Side-chain swaps in a minibinder against a bacterial response regulator domain

Target, a bacterial response regulatory domain-containing protein: MSTTKSVKQILIVEDDRPMARALELKLNNSGFAAKAVNDGEEALMELEKNKYDLMLLDLVMPKLDGFGVMSALRTKKIKIPIIVSSNLSQESDVVRAKSLGAVDYFIKSDTPISEVVTHVKKILGI

Starting minibinder, 64 residues: SFYEILKRLKKRFGQSSASREAVRRFEKALAELAGDDGEEAEAKREAALEELIKFFVDHLDDDQ

Predicted structure:
């Protein structure tokens, strides 16, 4: 008797470690397998080593920022749904993120974590 | 610092009487460990932070 439902794998890229932990806990409690990394270079290494169903991506990070991550993924032809979660709220930031492949964009400071989970489920069709 | 972490958690999660109580418990735990630089004390501070984060995730986000 081997009936399993594949658990969706979520990569969280967030340099604020307690907030990354909170997202990780919330997503894990919601039936996902979530893992947090704390900068863009770690995100790229992780995406090369493991397969993920979705990435939650902060734009403002030290070292490699979120725009840099998205640009690198396009160059590497890595296709993954990307939800941007950022405090950058200018229309030009949103347009740029979507032009680089983001499927959704949230203002981090104004968005309850439960709303983030709802949109993750919607993007993944569950 | 733990104080800055607490400030960000309060901003993200809330503004209820329950969040004030959870914060007071966390601050009391830190105060009891004040001045102790040992590995055990640091582990206890991290455990207290983890419990606070779990409290916020489990009890306050959905009641906004």
């Amino acid at each position: 008797m081997s009936t399993t439902k594949s658990v969706k794998q979520i990569l969280i890229v967030e340099d604020d470690r307690p907030m990354a932990r909170a997202l990780e806990l919330k997503l894990n409690n919601s039936g996902f397998a979530a893992k947090a990394v704390n900068d863009g270079e770690e995100a790229l290494m992780e995406l090369e080593k493991n397969k993920y169903d979705l990435m939650l991506l902060d734009l403002v990070m030290p070292k490699l920022d979120g725009f840099g991550v998205m640009s690198a993924l396009r160059t590497k032809k890595i296709k993954i749904p990307i939800i941007v979660s950022s405090n950058l709220s200018q229309e030009s930031d949103v347009v740029r993120a979507k032009s680089l492949g983001a499927v959704d964009y949230f203002i981090k400071s104004d968005t309850p974590i439960s709303e983030v989970v709802t949109h993750v489920k919607k993007i993944l069709g569950i | 610092s733990f104080y800055e972490i607490l400030k960000r958690l309060k901003k993200r999660f809330g503004q209820s009487s329950a969040s004030r109580e959870a914060v007071r418990r966390f601050e009391k735990a830190l105060a009891e460990l004040a001045g102790d630089d040992g590995e055990e004390a640091e582990a206890k501070r991290e455990a207290a932070l983890e419990e606070l984060i779990k409290f916020f995730v489990d009890h306050l986000d959905d009641d906004q």

The site centers on a target helix carrying P18, M19, R21, A22, L25, K26 and N29, flanked by D16 and a stretch around T111, I113 and S114. The binder meets it with helices 1 and 3 and the loops that follow them. Every structure and outcome here is computed, and none rests on a binding measurement.

The first design is R8K, in binder helix 1, where the arginine forms a salt bridge with target D16. It scores about level with the start and is not kept. Lysine preserves the bridge and also lies against target M19, while binder D61 loses its packing against target S114. Either positive side chain seems able to serve D16.

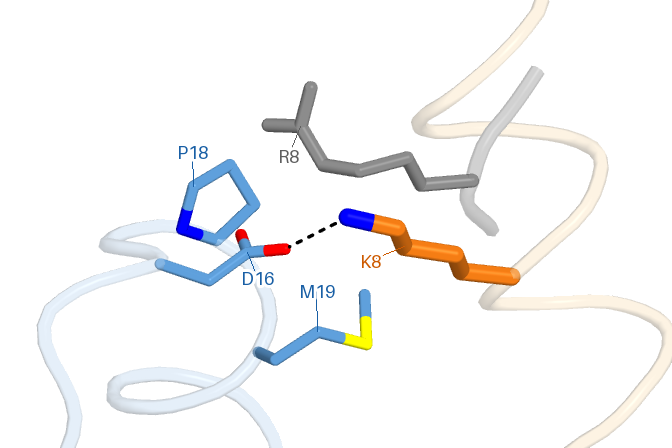
R8K with the old side chain in gray, the new one in orange, and target D16, P18 and M19 in blue. Dashes in these pictures mark polar contacts in a single prediction; a bond that most other predictions lack is treated as absent in the text.

V57Y changes a helix 3 valine that nestles among target A22, L25 and K26. The result is a poorer predicted binder. The calculation cannot place it reliably on the target, and a plausible reason is that the ring needs more room than the two helices leave.

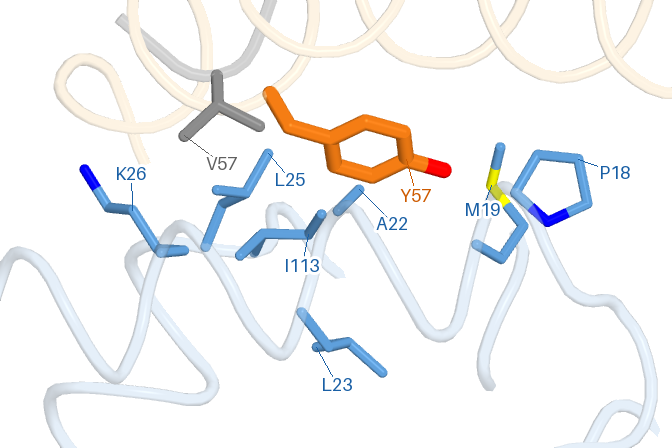
V57Y laid onto the earlier design's pose, with target residues including A22, L25 and K26.

Also in helix 3, K54I replaces a lysine that only grazes target L25. The swap is predicted to be tolerated, with no gain, so K54 stays. Its binding arrangement is uncertain, however, which leaves no evidence of a new hydrophobic contact.

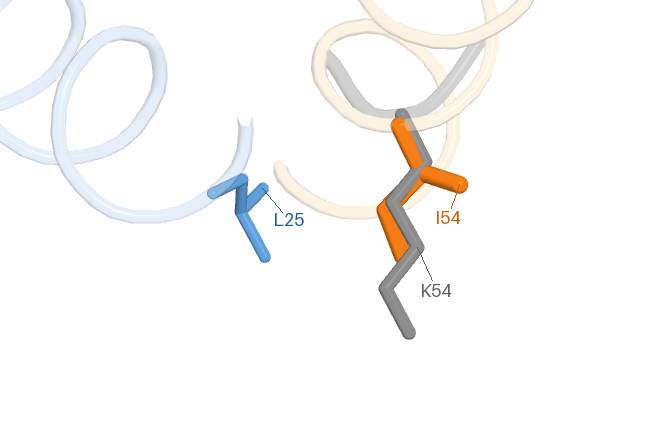
K54I beside target L25.

K54L puts leucine at that same position on the fringe of target L25. This design scores below the start. It too lacks a dependable pose, and the contacts do not explain why two such similar side chains fare differently.

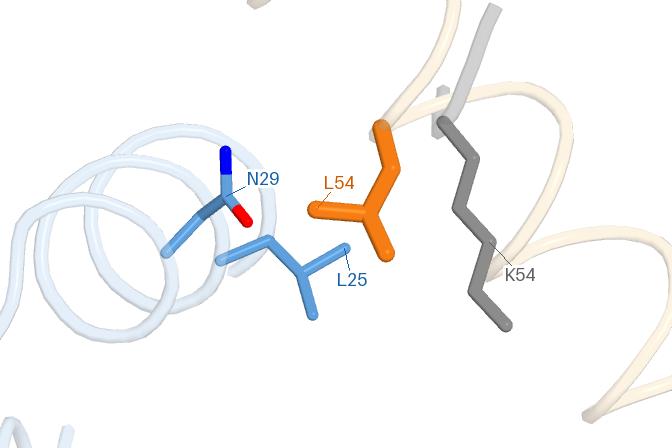
K54L with target L25 and N29.

In helix 1, I5T swaps an isoleucine resting on target P18 for the smaller, more polar threonine. The calculation favors it, and it becomes the best design so far. Threonine still rests on P18, while binder D61 no longer packs against target S114. A short branched side chain apparently suffices to cover the proline, though the source of the gain is unclear.

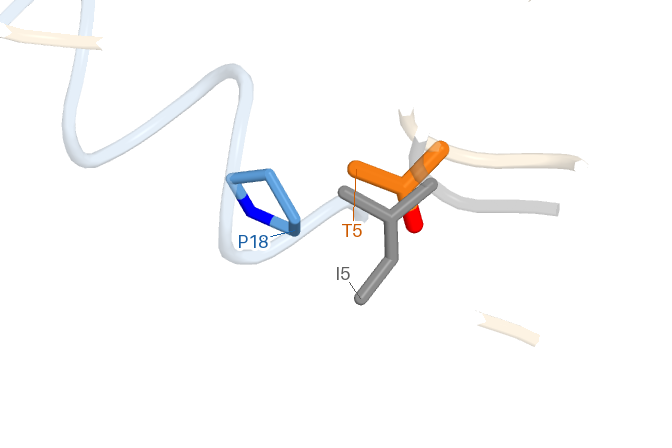
I5T next to target P18.

With T5 carried forward, R12G removes the side chain of a helix 1 arginine that hydrogen bonds to the backbone of target T111 and leans on I113. This is predicted to be severely damaging. No well-defined complex emerges, probably because glycine gives up that reach and also makes the helix less stable.

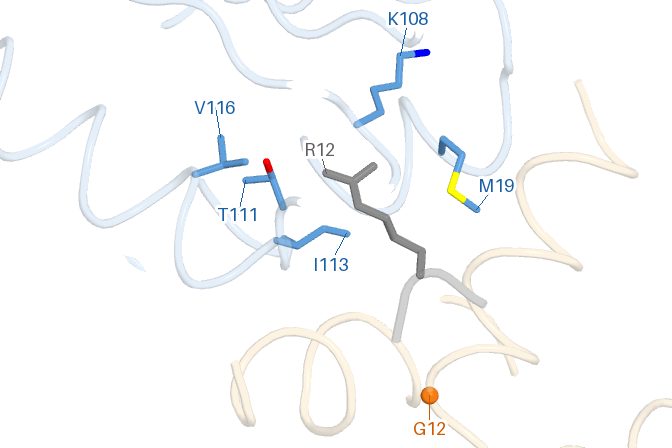
R12G laid onto the earlier design's pose, with target residues including K108, T111 and I113.

F13M alters the loop just after helix 1, where the phenylalanine contacts target A22 and I113. It scores far below the best design so far, with no trustworthy placement. Methionine is hydrophobic too, so the problem may be that its flexible, unbranched chain fills the space poorly.

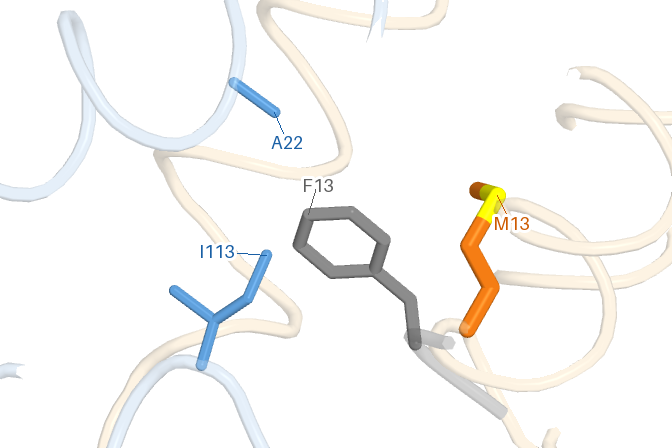
F13M laid onto the earlier design's pose, with target A22 and I113.

D58T replaces a helix 3 aspartate that, in the current design, just brushes target N29. The prediction hardly moves, and D58 is retained. Threonine makes no lasting target contact, although binder R8 gains packing against target D16 and binder R12 a hydrogen bond to the backbone of target K108. The N29 contact seems to matter little here.

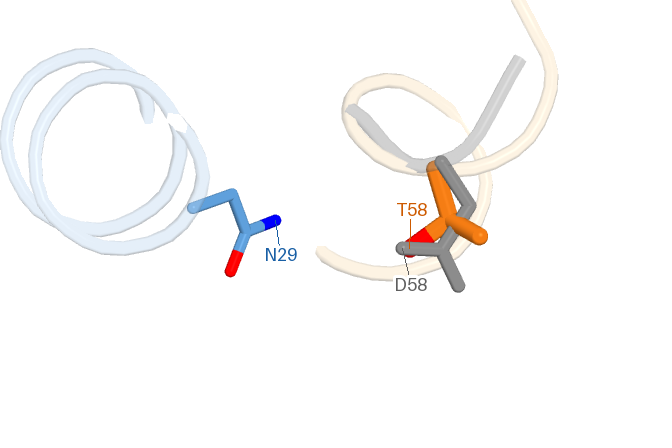
D58T near target N29.

V57W puts tryptophan in place of the valine seated on target A22, L25 and K26. The calculation strongly disfavors it and finds no convincing pose. As with tyrosine, a large ring likely keeps helix 3 from settling close to the target.

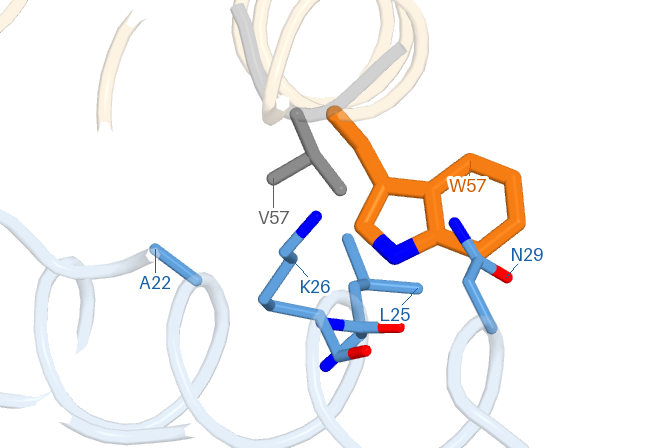
V57W laid onto the earlier design's pose, with target A22, L25, K26 and N29.

R8W exchanges the arginine paired with target D16 for tryptophan. This is a much poorer predicted binder, and its position on the target is unresolved. Since lysine is tolerated, the lost positive charge is a likely cause, though the ring's bulk may contribute.

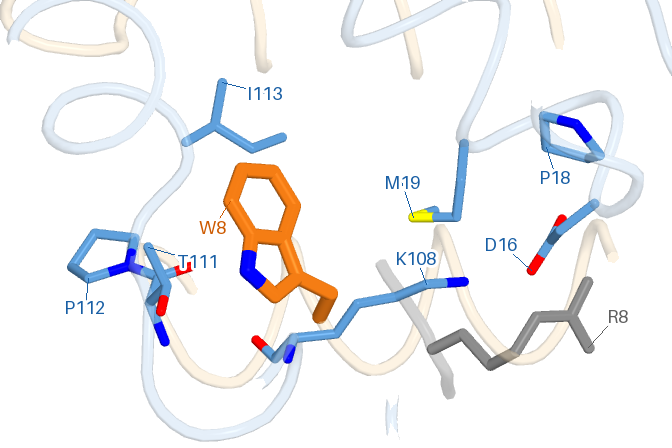
R8W laid onto the earlier design's pose, with target residues including D16, P18 and M19.

F55V shrinks a helix 3 residue that has no consistent contact with the target. It scores above the best design so far and is carried forward, giving I5T+F55V. Valine makes no steady contact either, but binder R8 now touches target M19, and binder R12 both packs against target K108 and hydrogen bonds to its backbone. The effect looks indirect, perhaps a change in the binder's own packing that seats helix 1 better.

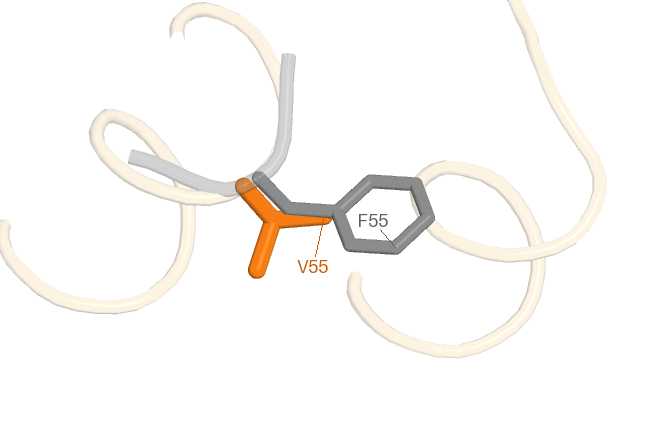
F55V, with no target residue close enough to be drawn.

F13G removes the loop phenylalanine, which now touches target M19 as well as A22 and I113. The predicted damage is large, and no reliable pose remains. Glycine presumably leaves this hydrophobic patch uncovered and loosens the loop.

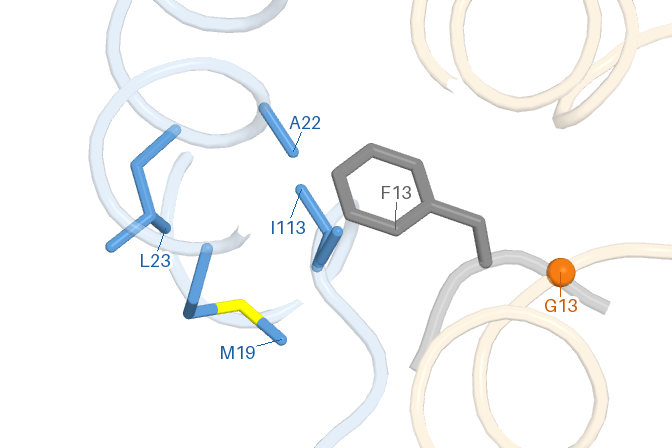
F13G with target M19, A22, L23 and I113.

F13L offers leucine to that same patch of target M19, A22 and I113. It scores about the same as the best design so far, which keeps F13. Leucine holds A22 and I113 but not M19, and binder L60 loses contact with target S114. In this background, a branched hydrophobic side chain appears to cover enough of the patch.

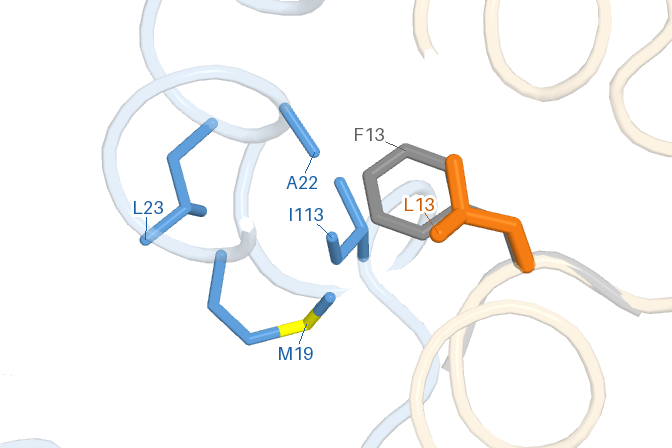
F13L with target M19, A22, L23 and I113.

V57E brings glutamate to the helix 3 position where valine meets target A22, L25 and K26. The design is heavily disfavored by the calculation, which cannot settle on a placement for it. Despite the nearby lysine, the likely cost is burying a longer, charged side chain against nonpolar A22 and L25.

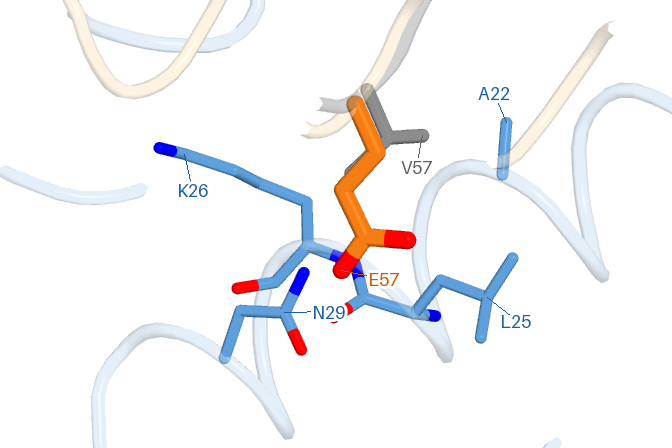
V57E laid onto the earlier design's pose, with target A22, L25, K26 and N29.

In the loop after helix 3, L60D replaces a leucine lying against target K26 and S114. The swap is predicted to be advantageous and joins I5T+F55V. Aspartate forms a salt bridge with K26, and binder D58 hydrogen bonds to target N29, while binder F13 loses target M19. Pairing with the lysine's charge is probably worth more than the leucine's packing.

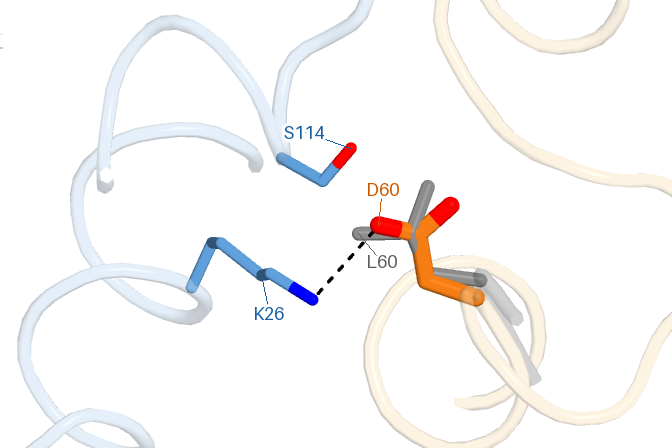
L60D with target K26 and S114.

K11R changes a helix 1 lysine that sits against target S109. The calculation has no real preference, so K11 remains. Arginine makes the same contact, which suggests that either long, positive side chain suits this edge of the site.

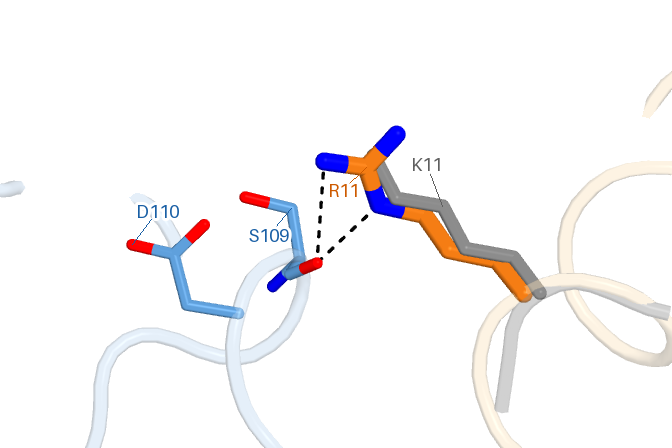
K11R with target S109 and D110.

F13L is now made in the design carrying D60, where the phenylalanine touches target A22 and I113. It scores far below the best design so far. Leucine keeps no regular contact with the target, and binder R8 loses its packing against target M19. The same swap is tolerated without L60D, so that change may shift the binder enough that only the larger ring still reaches the patch.

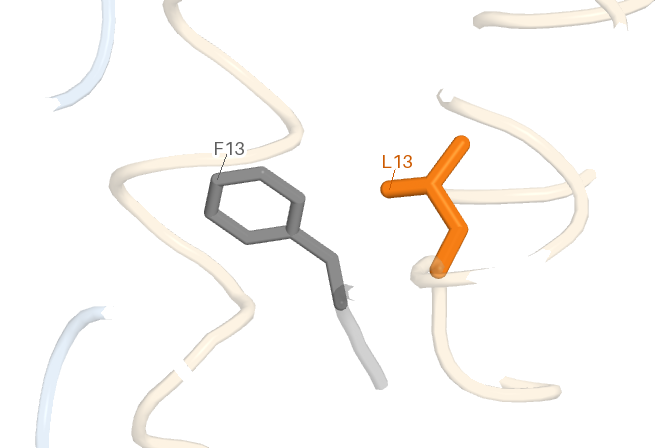
F13L with the old binder laid onto the new pose and no target residue close enough to be drawn.

The best design overall is I5T+F55V+L60D, a far better predicted binder than the start, with a confidently modelled interface.

Final sequence: SFYETLKRLKKRFGQSSASREAVRRFEKALAELAGDDGEEAEAKREAALEELIKVFVDHDDDDQ

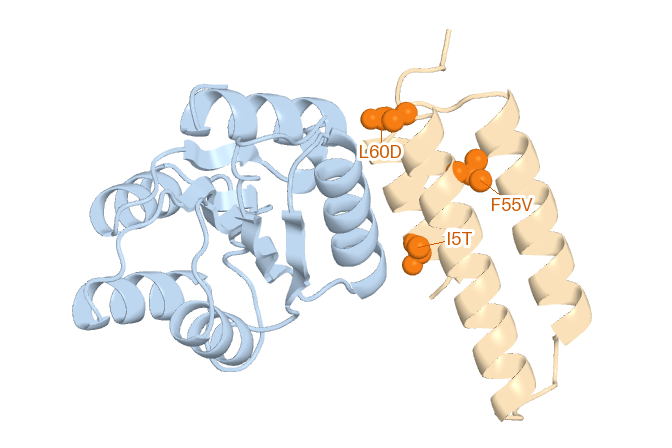
The whole final complex, with the target in pale blue, the binder in pale orange, and the side chains from I5T+F55V+L60D as orange spheres.

Against this target, the predictions favor a closely fitted hydrophobic center. Binder F13 covers target A22 and I113, binder I53 lies across target P18, R21 and A22, and binder V57 sits among target A22, L25 and K26. Position 13 does best with its aromatic ring, since methionine and glycine are strongly disfavored and leucine is tolerated in only one of two backgrounds. Position 57 appears to need a small nonpolar side chain, so large rings and glutamate are swaps to avoid. At position 5, threonine is preferred to isoleucine over target P18.

Around that center, the predictions favor complementary charges and hydrogen bonds. Binder position 8 takes arginine or lysine opposite target D16, but not tryptophan. Binder R12 reaches the backbone of target K108 and T111, and cutting it back to glycine is very costly. Target K26 is better paired with an acid from loop position 60 than from position 57. Binder E50 pairs with target R21, though neither it nor I53 is varied here. Positions 11 and 58 each tolerate the one swap tried, and the hydrophobic swaps at 54 bring no gain. Finally, valine is favored over phenylalanine at 55 without any steady target contact, so positions behind the interface deserve attention too.